# Substitutions in an antibody Fv against a Clostridia ATP-dependent DNA helicase

Target sequence: MERKKVINFSNRFFSNLEQFGLDFNKAKQNILSHIEEKEKDLSLDKRMVFYTPYIEDGKKYMLAGFVTKKEKSIFIEANSIWDKGFNPEDIIVTETNIRIIK

Starting Fv (heavy chain H:, light chain L:, each numbered sequentially): VH: EVQLVESGGGLVQPGGSLRLSCAASGFTVSDYSIHWVRQAPGKGLEWVAYINLKQGKTDYADSVKGRFTISADTSKNTAYLQMNSLRAEDTAVYYCARSDVNIDNPLVGFLDYWGQGTLVTVSS VL: DIQMTQSPSSLSASVGDRVTITCRASQDIYSQLAWYQQKPGKAPKLLIYSASNLASGVPSRFSGSGSGTDFTLTISSLQPEDFATYYCQQALSRPYTFGQGTKVEIK

Predicted complex (target, then binder):
Amino acid sequence: MERKKVINFSNRFFSNLEQFGLDFNKAKQNILSHIEEKEKDLSLDKRMVFYTPYIEDGKKYMLAGFVTKKEKSIFIEANSIWDKGFNPEDIIVTETNIRIIK
Amino acid sequence: EVQLVESGGGLVQPGGSLRLSCAASGFTVSDYSIHWVRQAPGKGLEWVAYINLKQGKTDYADSVKGRFTISADTSKNTAYLQMNSLRAEDTAVYYCARSDVNIDNPLVGFLDYWGQGTLVTVSS
Amino acid sequence: DIQMTQSPSSLSASVGDRVTITCRASQDIYSQLAWYQQKPGKAPKLLIYSASNLASGVPSRFSGSGSGTDFTLTISSLQPEDFATYYCQQALSRPYTFGQGTKVEIK
């Protein structure tokens, strides 16, 4: 049985798109693809944090937000976009369950 | 006293060229996105192009891609629209408008100030 | 491209009337919708951003609502200075398309 993905975006995420001049559809598809890849790592009924790498025009970004796996659906809230202020070695590119930024 | 003032409009033959200017005052163009929006006589608004100077990003409506080029000169606080290979359907009033790119401003992505427009007429 | 369809194309109203204008997007644009007012011979003026927020200096008789694909601009009590053409614009994805406009005229 395939779960339906529902994605919403915060005002901060839309502002970050304009701030960085990024393409909404490419960013959205990047999030959806990475969450689908990591669906088995999501705990049922728990609001979890995701961080996913994103590349546009050769520049790297980190897309961040929240994901909640439900019985029939996966709810995704895209929250923010970052282009710096992270140690690249601390960014877990392929995991949505583990995020530590200090 | 935020102001945007367009200039460079006029009468031109099909296939000709014009360069529009958008002179800004009361803000620094490199801290904003600058958009061009046009309005054919008696018609609605059509988004044409934008530039985000800090990010080095430009984009265009399909109807003008390859013919129009948006640019800016930060020393003159002015954005430009170079229009080549003009067609009759490019006849319009051309407005420039700004959008903030500072994430602390809730108006980011929305066109909060507009110029008064400059008329471009493309006619044989 | 995201198409924006306004309804009605024009309307006639009297001072004091409640006016409602609708805008429909061809796909989900979330809350990324603006409303502009344009008077003859003048540039457009931002009224509403992010579907429901009043821009600075806009009278409280203007309000916006909706999300997803269906949006509404309401003028609770029409004033003489509100006779103008109103446009919606999606701000989600380039090209940032406008609706065709709604002309509000004196009855």

All structures and effects on binding here come from computational prediction, and none has been measured.

## Trial 1: H:Gln55→Tyr and H:Lys57→Glu

Q: What do an added ring and a charge reversal do in CDR-H2?

A: They are expected to reduce affinity sharply. In the starting design, H:Gln55 rests against the target's Phe20, while H:Lys57 touches Gly21 and forms salt bridges with Glu56 and Asp57. The variant cannot be placed reliably. Repulsion from those acids is plausible, though the tyrosine may contribute.

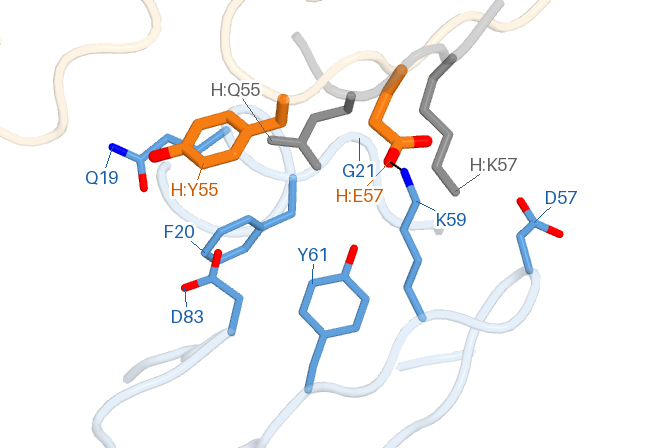
H:Gln55→Tyr and H:Lys57→Glu near the target's Phe20, Gly21 and Asp57, with old side chains gray, new ones orange and target residues blue. The close-ups each come from a single predicted structure, whose polar contacts are dashed; a bond that most other predictions lack is treated as absent in the text.

## Trial 2: H:Tyr50→Asn and H:Ser99→Arg

Q: How does a smaller CDR-H2 residue combine with a positive charge in CDR-H3?

A: A large reduction in affinity is expected. H:Arg99 forms a salt bridge with the target's Glu18, which serine only grazed. However, H:Asn50 loses tyrosine's light contacts, and L:Ser93 loses its hydrogen bond to the target's Asn25. The tyrosine may support the surrounding loops.

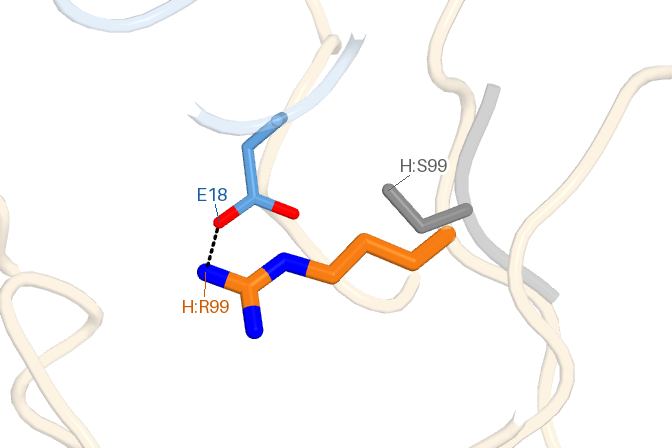
H:Ser99→Arg beside the target's Glu18.

## Trial 3: H:Ser33→Leu and L:Tyr96→Thr

Q: What follows from changing these CDR-H1 and CDR-L3 residues together?

A: Expected affinity falls steeply. Both originally hydrogen-bond to the target's Glu18. Leucine has no side-chain donor, and threonine is probably too short to reach. H:Lys57 also loses its salt bridge to the target's Glu56, so the disturbance spreads beyond the substituted positions.

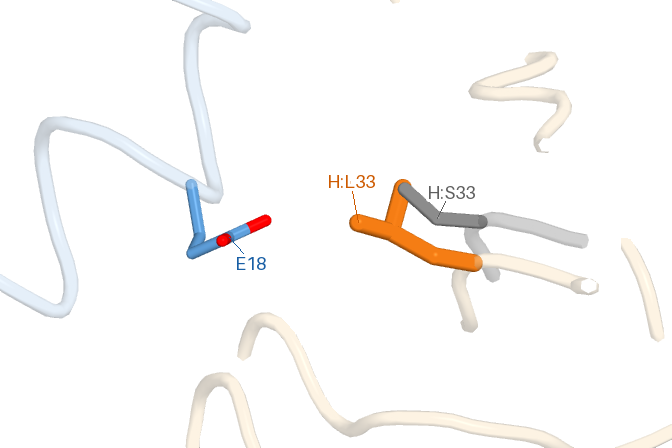
H:Ser33→Leu beside the target's Glu18.

## Trial 4: L:Gln32→Glu

Q: What happens when a CDR-L1 amide becomes an acid?

A: This alone is expected to reduce affinity greatly. Glutamine lies against the target's Phe14, whereas the glutamate variant has no dependable pose. Their shapes are nearly identical, suggesting that negative charge is unwelcome beside this aromatic ring.

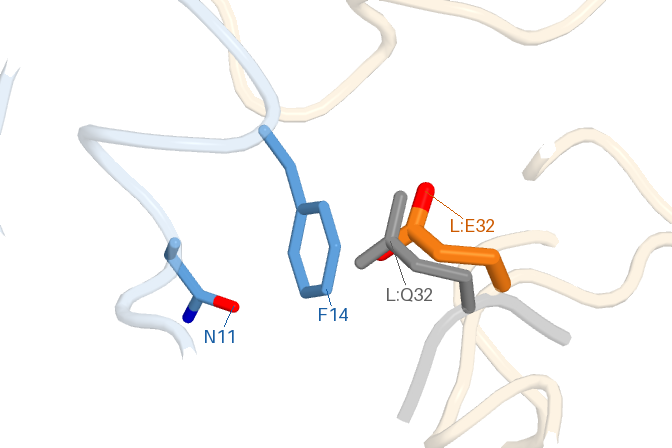
L:Gln32→Glu near the target's Asn11 and Phe14.

## Trial 5: L:Tyr30→Phe and L:Arg94→Pro

Q: How does removing a CDR-L1 hydroxyl combine with a CDR-L3 proline?

A: The pair is expected to reduce affinity severely. L:Tyr30 nestles against the target's Phe9, Phe14 and Phe24, while L:Arg94 skims Gly21, Leu22 and Asp23. The variant's position is uncertain. Phenylalanine keeps the ring, so proline distorting its loop is a reasonable but untested explanation.

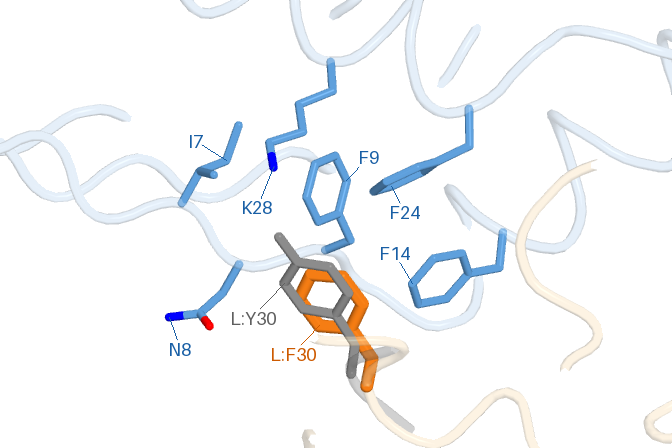
L:Tyr30→Phe near the target's Phe9, Phe14 and Phe24.

## Trial 6: H:Tyr50→Pro and H:Ser99→Asn

Q: What do proline and asparagine bring to these heavy-chain positions?

A: They bring a large expected loss of affinity. H:Asn99 hydrogen-bonds to the target's Glu18 and L:Arg94 gains a salt bridge to it, but H:Pro50 makes no lasting target contact. As in trial 2, extra bonds to Glu18 accompany a poorer design that lacks H:Tyr50.

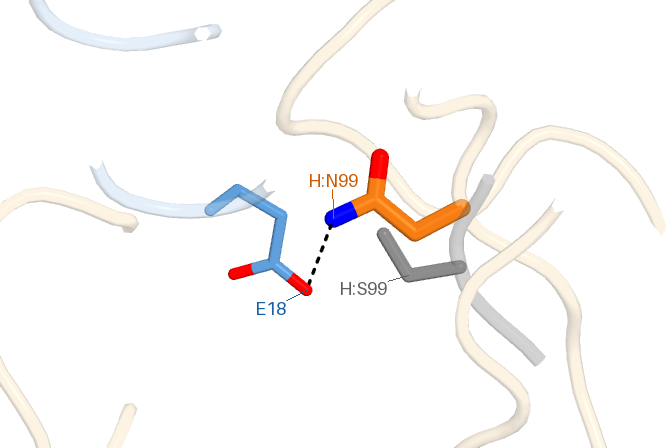
H:Ser99→Asn beside the target's Glu18.

## Trial 7: H:Val108→Thr

Q: What does exchanging a methyl for a hydroxyl do in CDR-H3?

A: It is expected to enhance affinity. Threonine keeps valine's packing against the target's Ser15 and Glu18, and H:Val101 now also meets Glu18. A similar shape with more polarity probably suits this polar stretch of helix. The variant becomes the working design.

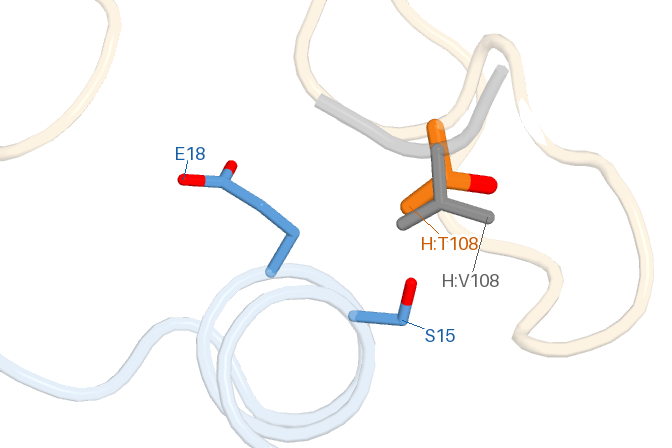
H:Val108→Thr beside the target's Ser15 and Glu18.

## Trial 8: H:Tyr50→Gly and H:Gln55→Leu

Q: How does CDR-H2 respond to glycine and leucine?

A: Affinity is expected to drop far below the working design's. Leucine preserves the contact with the target's Phe20, but glycine loses tyrosine's slight touch on Gly21. The H:Lys57 salt bridge to the target's Glu56 also disappears. Removing the ring may leave a cavity that shifts the loop.

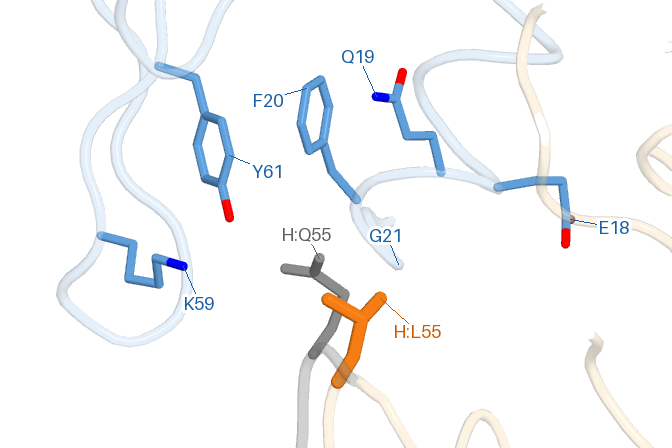
H:Gln55→Leu near the target's Gln19, Phe20 and Gly21.

## Trial 9: H:Asn52→Gln and H:Gly109→Thr

Q: What comes of enlarging one residue each in CDR-H2 and CDR-H3?

A: Affinity is expected to be much reduced. The longer amide moves its hydrogen bond from the target's Glu18 backbone to that of Gln19. H:Thr109 brushes the target's Phe14 and Glu18. These modest changes explain little, though the loop may need glycine's flexibility.

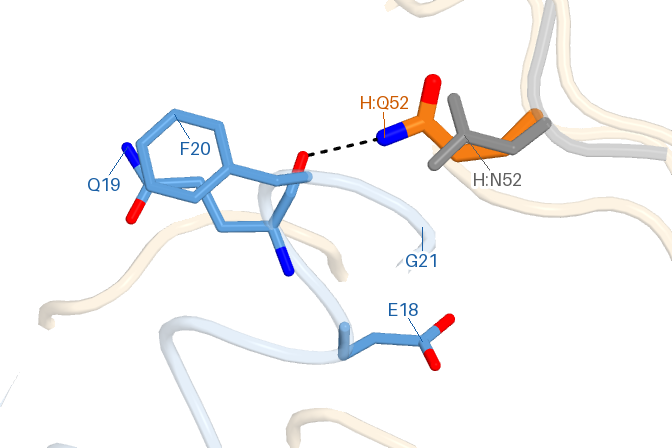
H:Asn52→Gln near the target's Glu18 and Gln19.

## Trial 10: L:Tyr30→Leu and L:Arg94→Lys

Q: What happens with an aliphatic residue in CDR-L1 and a different base in CDR-L3?

A: Expected affinity declines sharply. Leucine still touches the target's three phenylalanines, and lysine gains a salt bridge to Glu18, while L:Ser93 lets go of Asn25. Leucine may fill the aromatic patch less well, but either substitution could be responsible.

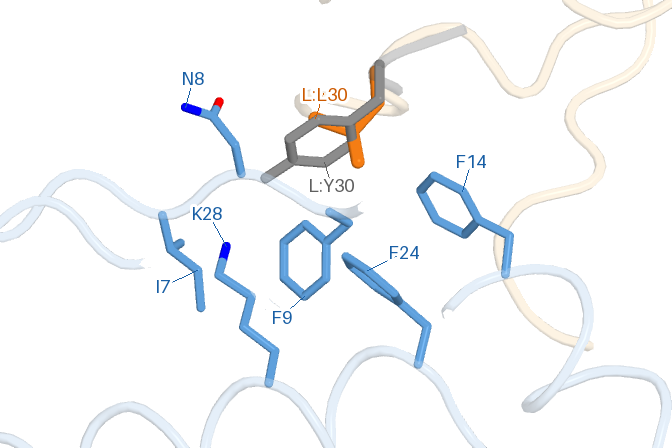
L:Tyr30→Leu near the target's Phe9, Phe14 and Phe24.

## Trial 11: H:Ile103→Met and L:Tyr30→Arg

Q: How do two long, flexible side chains fare in CDR-H3 and CDR-L1?

A: They are expected to reduce affinity heavily. H:Ile103 lightly touches the target's helix from Arg12 to Gln19, and L:Tyr30 covers the phenylalanine cluster. No reliable arrangement emerges for the variant. Placing a charge in that hydrophobic patch is the likelier cause.

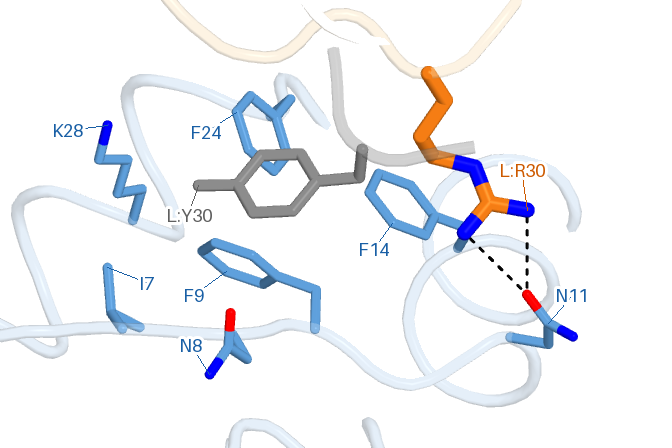
L:Tyr30→Arg near the target's Phe9, Phe14 and Phe24.

## Trial 12: H:Tyr50→Asn and H:Asn52→Phe

Q: What if the aromatic ring moves along CDR-H2?

A: Affinity is expected to fall, though less steeply than in the earlier losses. H:Phe52 trades a hydrogen bond to the target's Glu18 backbone for packing against Gln19 and Gly21, while H:Asn50 makes no stable target contact. The new ring may partly compensate for the old.

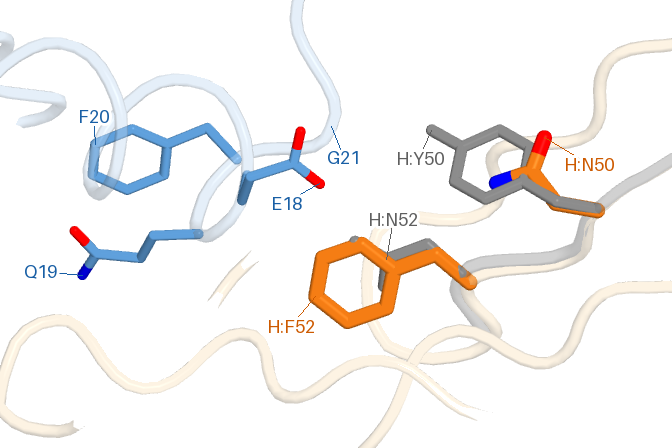
H:Tyr50→Asn and H:Asn52→Phe near the target's Glu18, Gln19 and Gly21.

## Trial 13: H:Val101→Pro and L:Tyr96→Phe

Q: What results from a CDR-H3 proline and one less hydroxyl in CDR-L3?

A: The expected result is much weaker affinity. Proline contacts the target's Gln19 where valine met Glu18, and phenylalanine cannot make tyrosine's hydrogen bond to Glu18. Either that lost bond or a reshaped loop could matter.

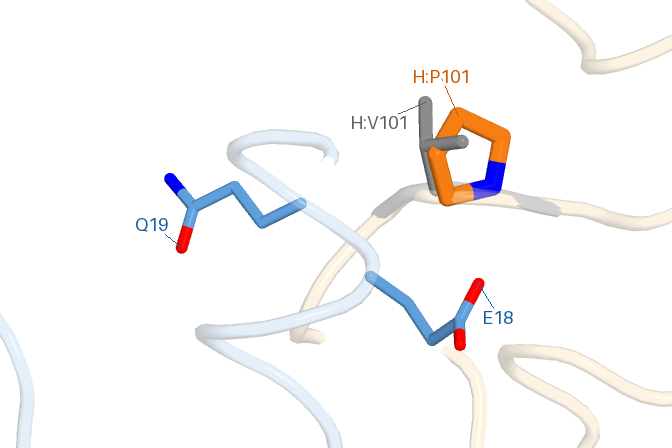
H:Val101→Pro beside the target's Glu18 and Gln19.

## Trial 14: L:Tyr96→Glu

Q: What does an acid do at this CDR-L3 position?

A: It is expected to leave affinity about unchanged. Glutamate replaces the hydrogen bond to the target's Glu18 with a nearby like charge, and the contacts do not explain why this is tolerated. Losing that bond alone therefore seems insufficient to explain trials 3 and 13. The working design keeps tyrosine.

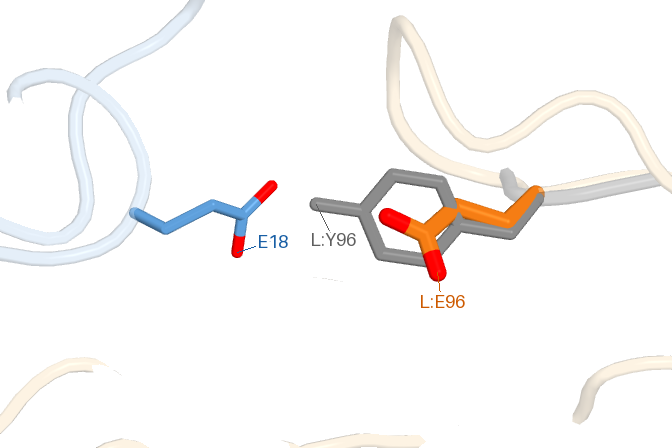
L:Tyr96→Glu beside the target's Glu18.

## Trial 15: H:Asn52→Leu and L:Gln32→Arg

Q: How does a hydrophobic CDR-H2 residue combine with a positive charge in CDR-L1?

A: Together they are expected to enhance affinity. Leucine gives up a backbone hydrogen bond and lightly touches the target's Glu18 through Gly21, while H:Lys57 gains hydrogen bonds to the Phe20 and Gly21 backbone. Arginine stays against the target's Phe14, possibly benefiting from a cation–π interaction. Their contributions cannot be separated, and both enter the working design.

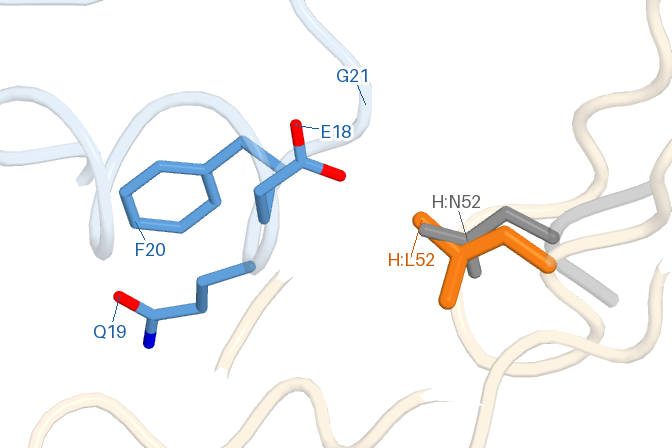
H:Asn52→Leu near the target's Glu18, Gln19, Phe20 and Gly21.

## Trial 16: H:Ile103→Pro and L:Ser52→Thr

Q: What do a CDR-H3 proline and an extra CDR-L2 methyl change?

A: Enhanced affinity is expected. Proline keeps contact with the target's Ser15 and Gln19 while packing less against Asn16, and neighboring H:Asp104 gains a salt bridge to Arg12. Neither residue at L:52 steadily touches the target. Proline may set the loop in a useful shape, though it is not tested alone. Both are carried forward.

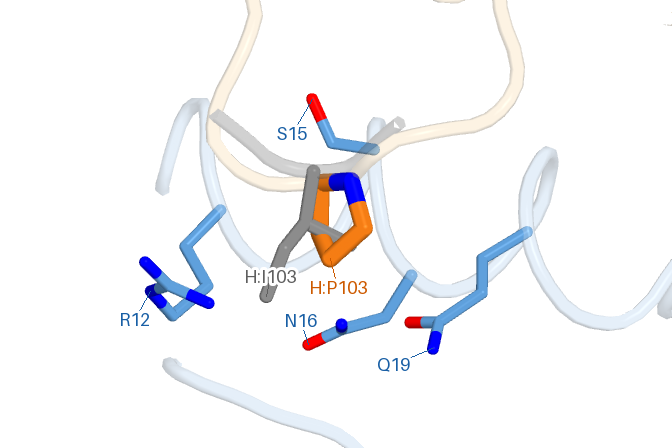
H:Ile103→Pro near the target's Arg12, Ser15, Asn16 and Gln19.

## Trial 17: H:Leu52→Phe and L:Arg32→Glu

Q: What follows from a ring in CDR-H2 and a charge reversal in CDR-L1?

A: A steep reduction in affinity is expected. Leucine skims the target's Glu18 through Gly21 and arginine lies against Phe14, but the variant has no trustworthy pose. Glutamate is the stronger suspect, since it has this effect alone in trial 4. The working design stands.

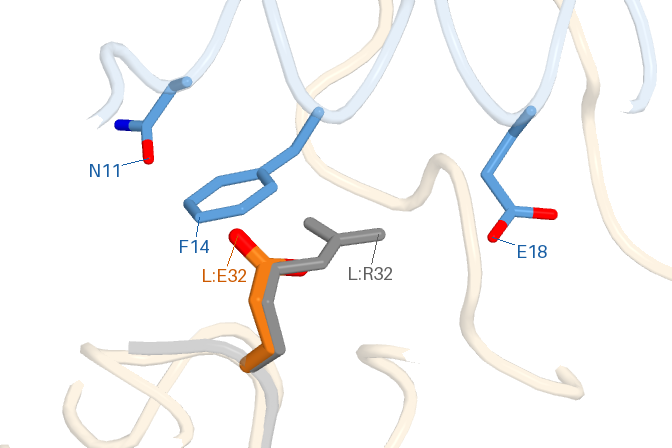
L:Arg32→Glu, laid onto the earlier design's pose, near the target's Asn11, Phe14 and Glu18.

## What this target wants from a binder

The best design comes from trial 16 and carries H:Asn52→Leu, H:Ile103→Pro, H:Val108→Thr, L:Gln32→Arg and L:Ser52→Thr. Its interface is confidently modelled, and its expected affinity is far above the starting design's.

Final sequence: VH: EVQLVESGGGLVQPGGSLRLSCAASGFTVSDYSIHWVRQAPGKGLEWVAYILLKQGKTDYADSVKGRFTISADTSKNTAYLQMNSLRAEDTAVYYCARSDVNPDNPLTGFLDYWGQGTLVTVSS VL: DIQMTQSPSSLSASVGDRVTITCRASQDIYSRLAWYQQKPGKAPKLLIYSATNLASGVPSRFSGSGSGTDFTLTISSLQPEDFATYYCQQALSRPYTFGQGTKVEIK

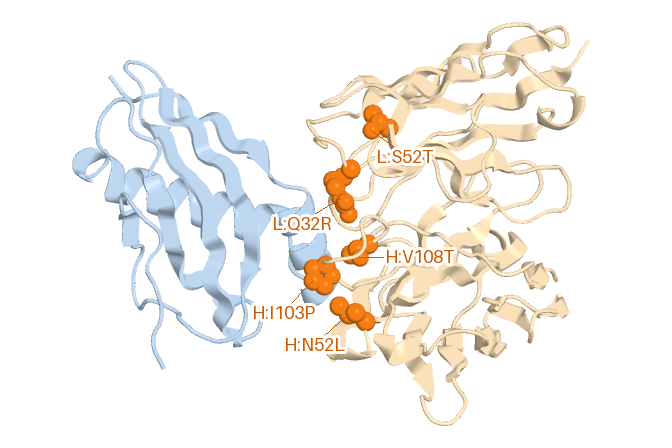
The final complex, with the target pale blue, the binder pale orange and side chains that differ from the start as orange spheres.

The predictions favor covering the target's Phe9, Phe14 and Phe24 with aromatic L:Tyr30 and hydrophobic L:Leu92, with L:Arg32 alongside Phe14. Along the helix, they favor compact side chains at H:Val101, H:Pro103 and H:Thr108, plus acidic H:Asp104 opposite the target's Arg12. In CDR-H2, H:Gln55 meets the target's Gln19 and Phe20, while positive H:Lys57 pairs with Glu56 and Asp57. L:Tyr96 hydrogen-bonds to the target's Glu18 but appears replaceable.

The predictions most clearly disfavor an acid at L:32. Paired substitutions also caution against an acid at H:57 and against replacing H:Tyr50 or L:Tyr30. Added bonds to the target's Glu18 are a poor guide on their own, since several designs gain them and still lose expected affinity.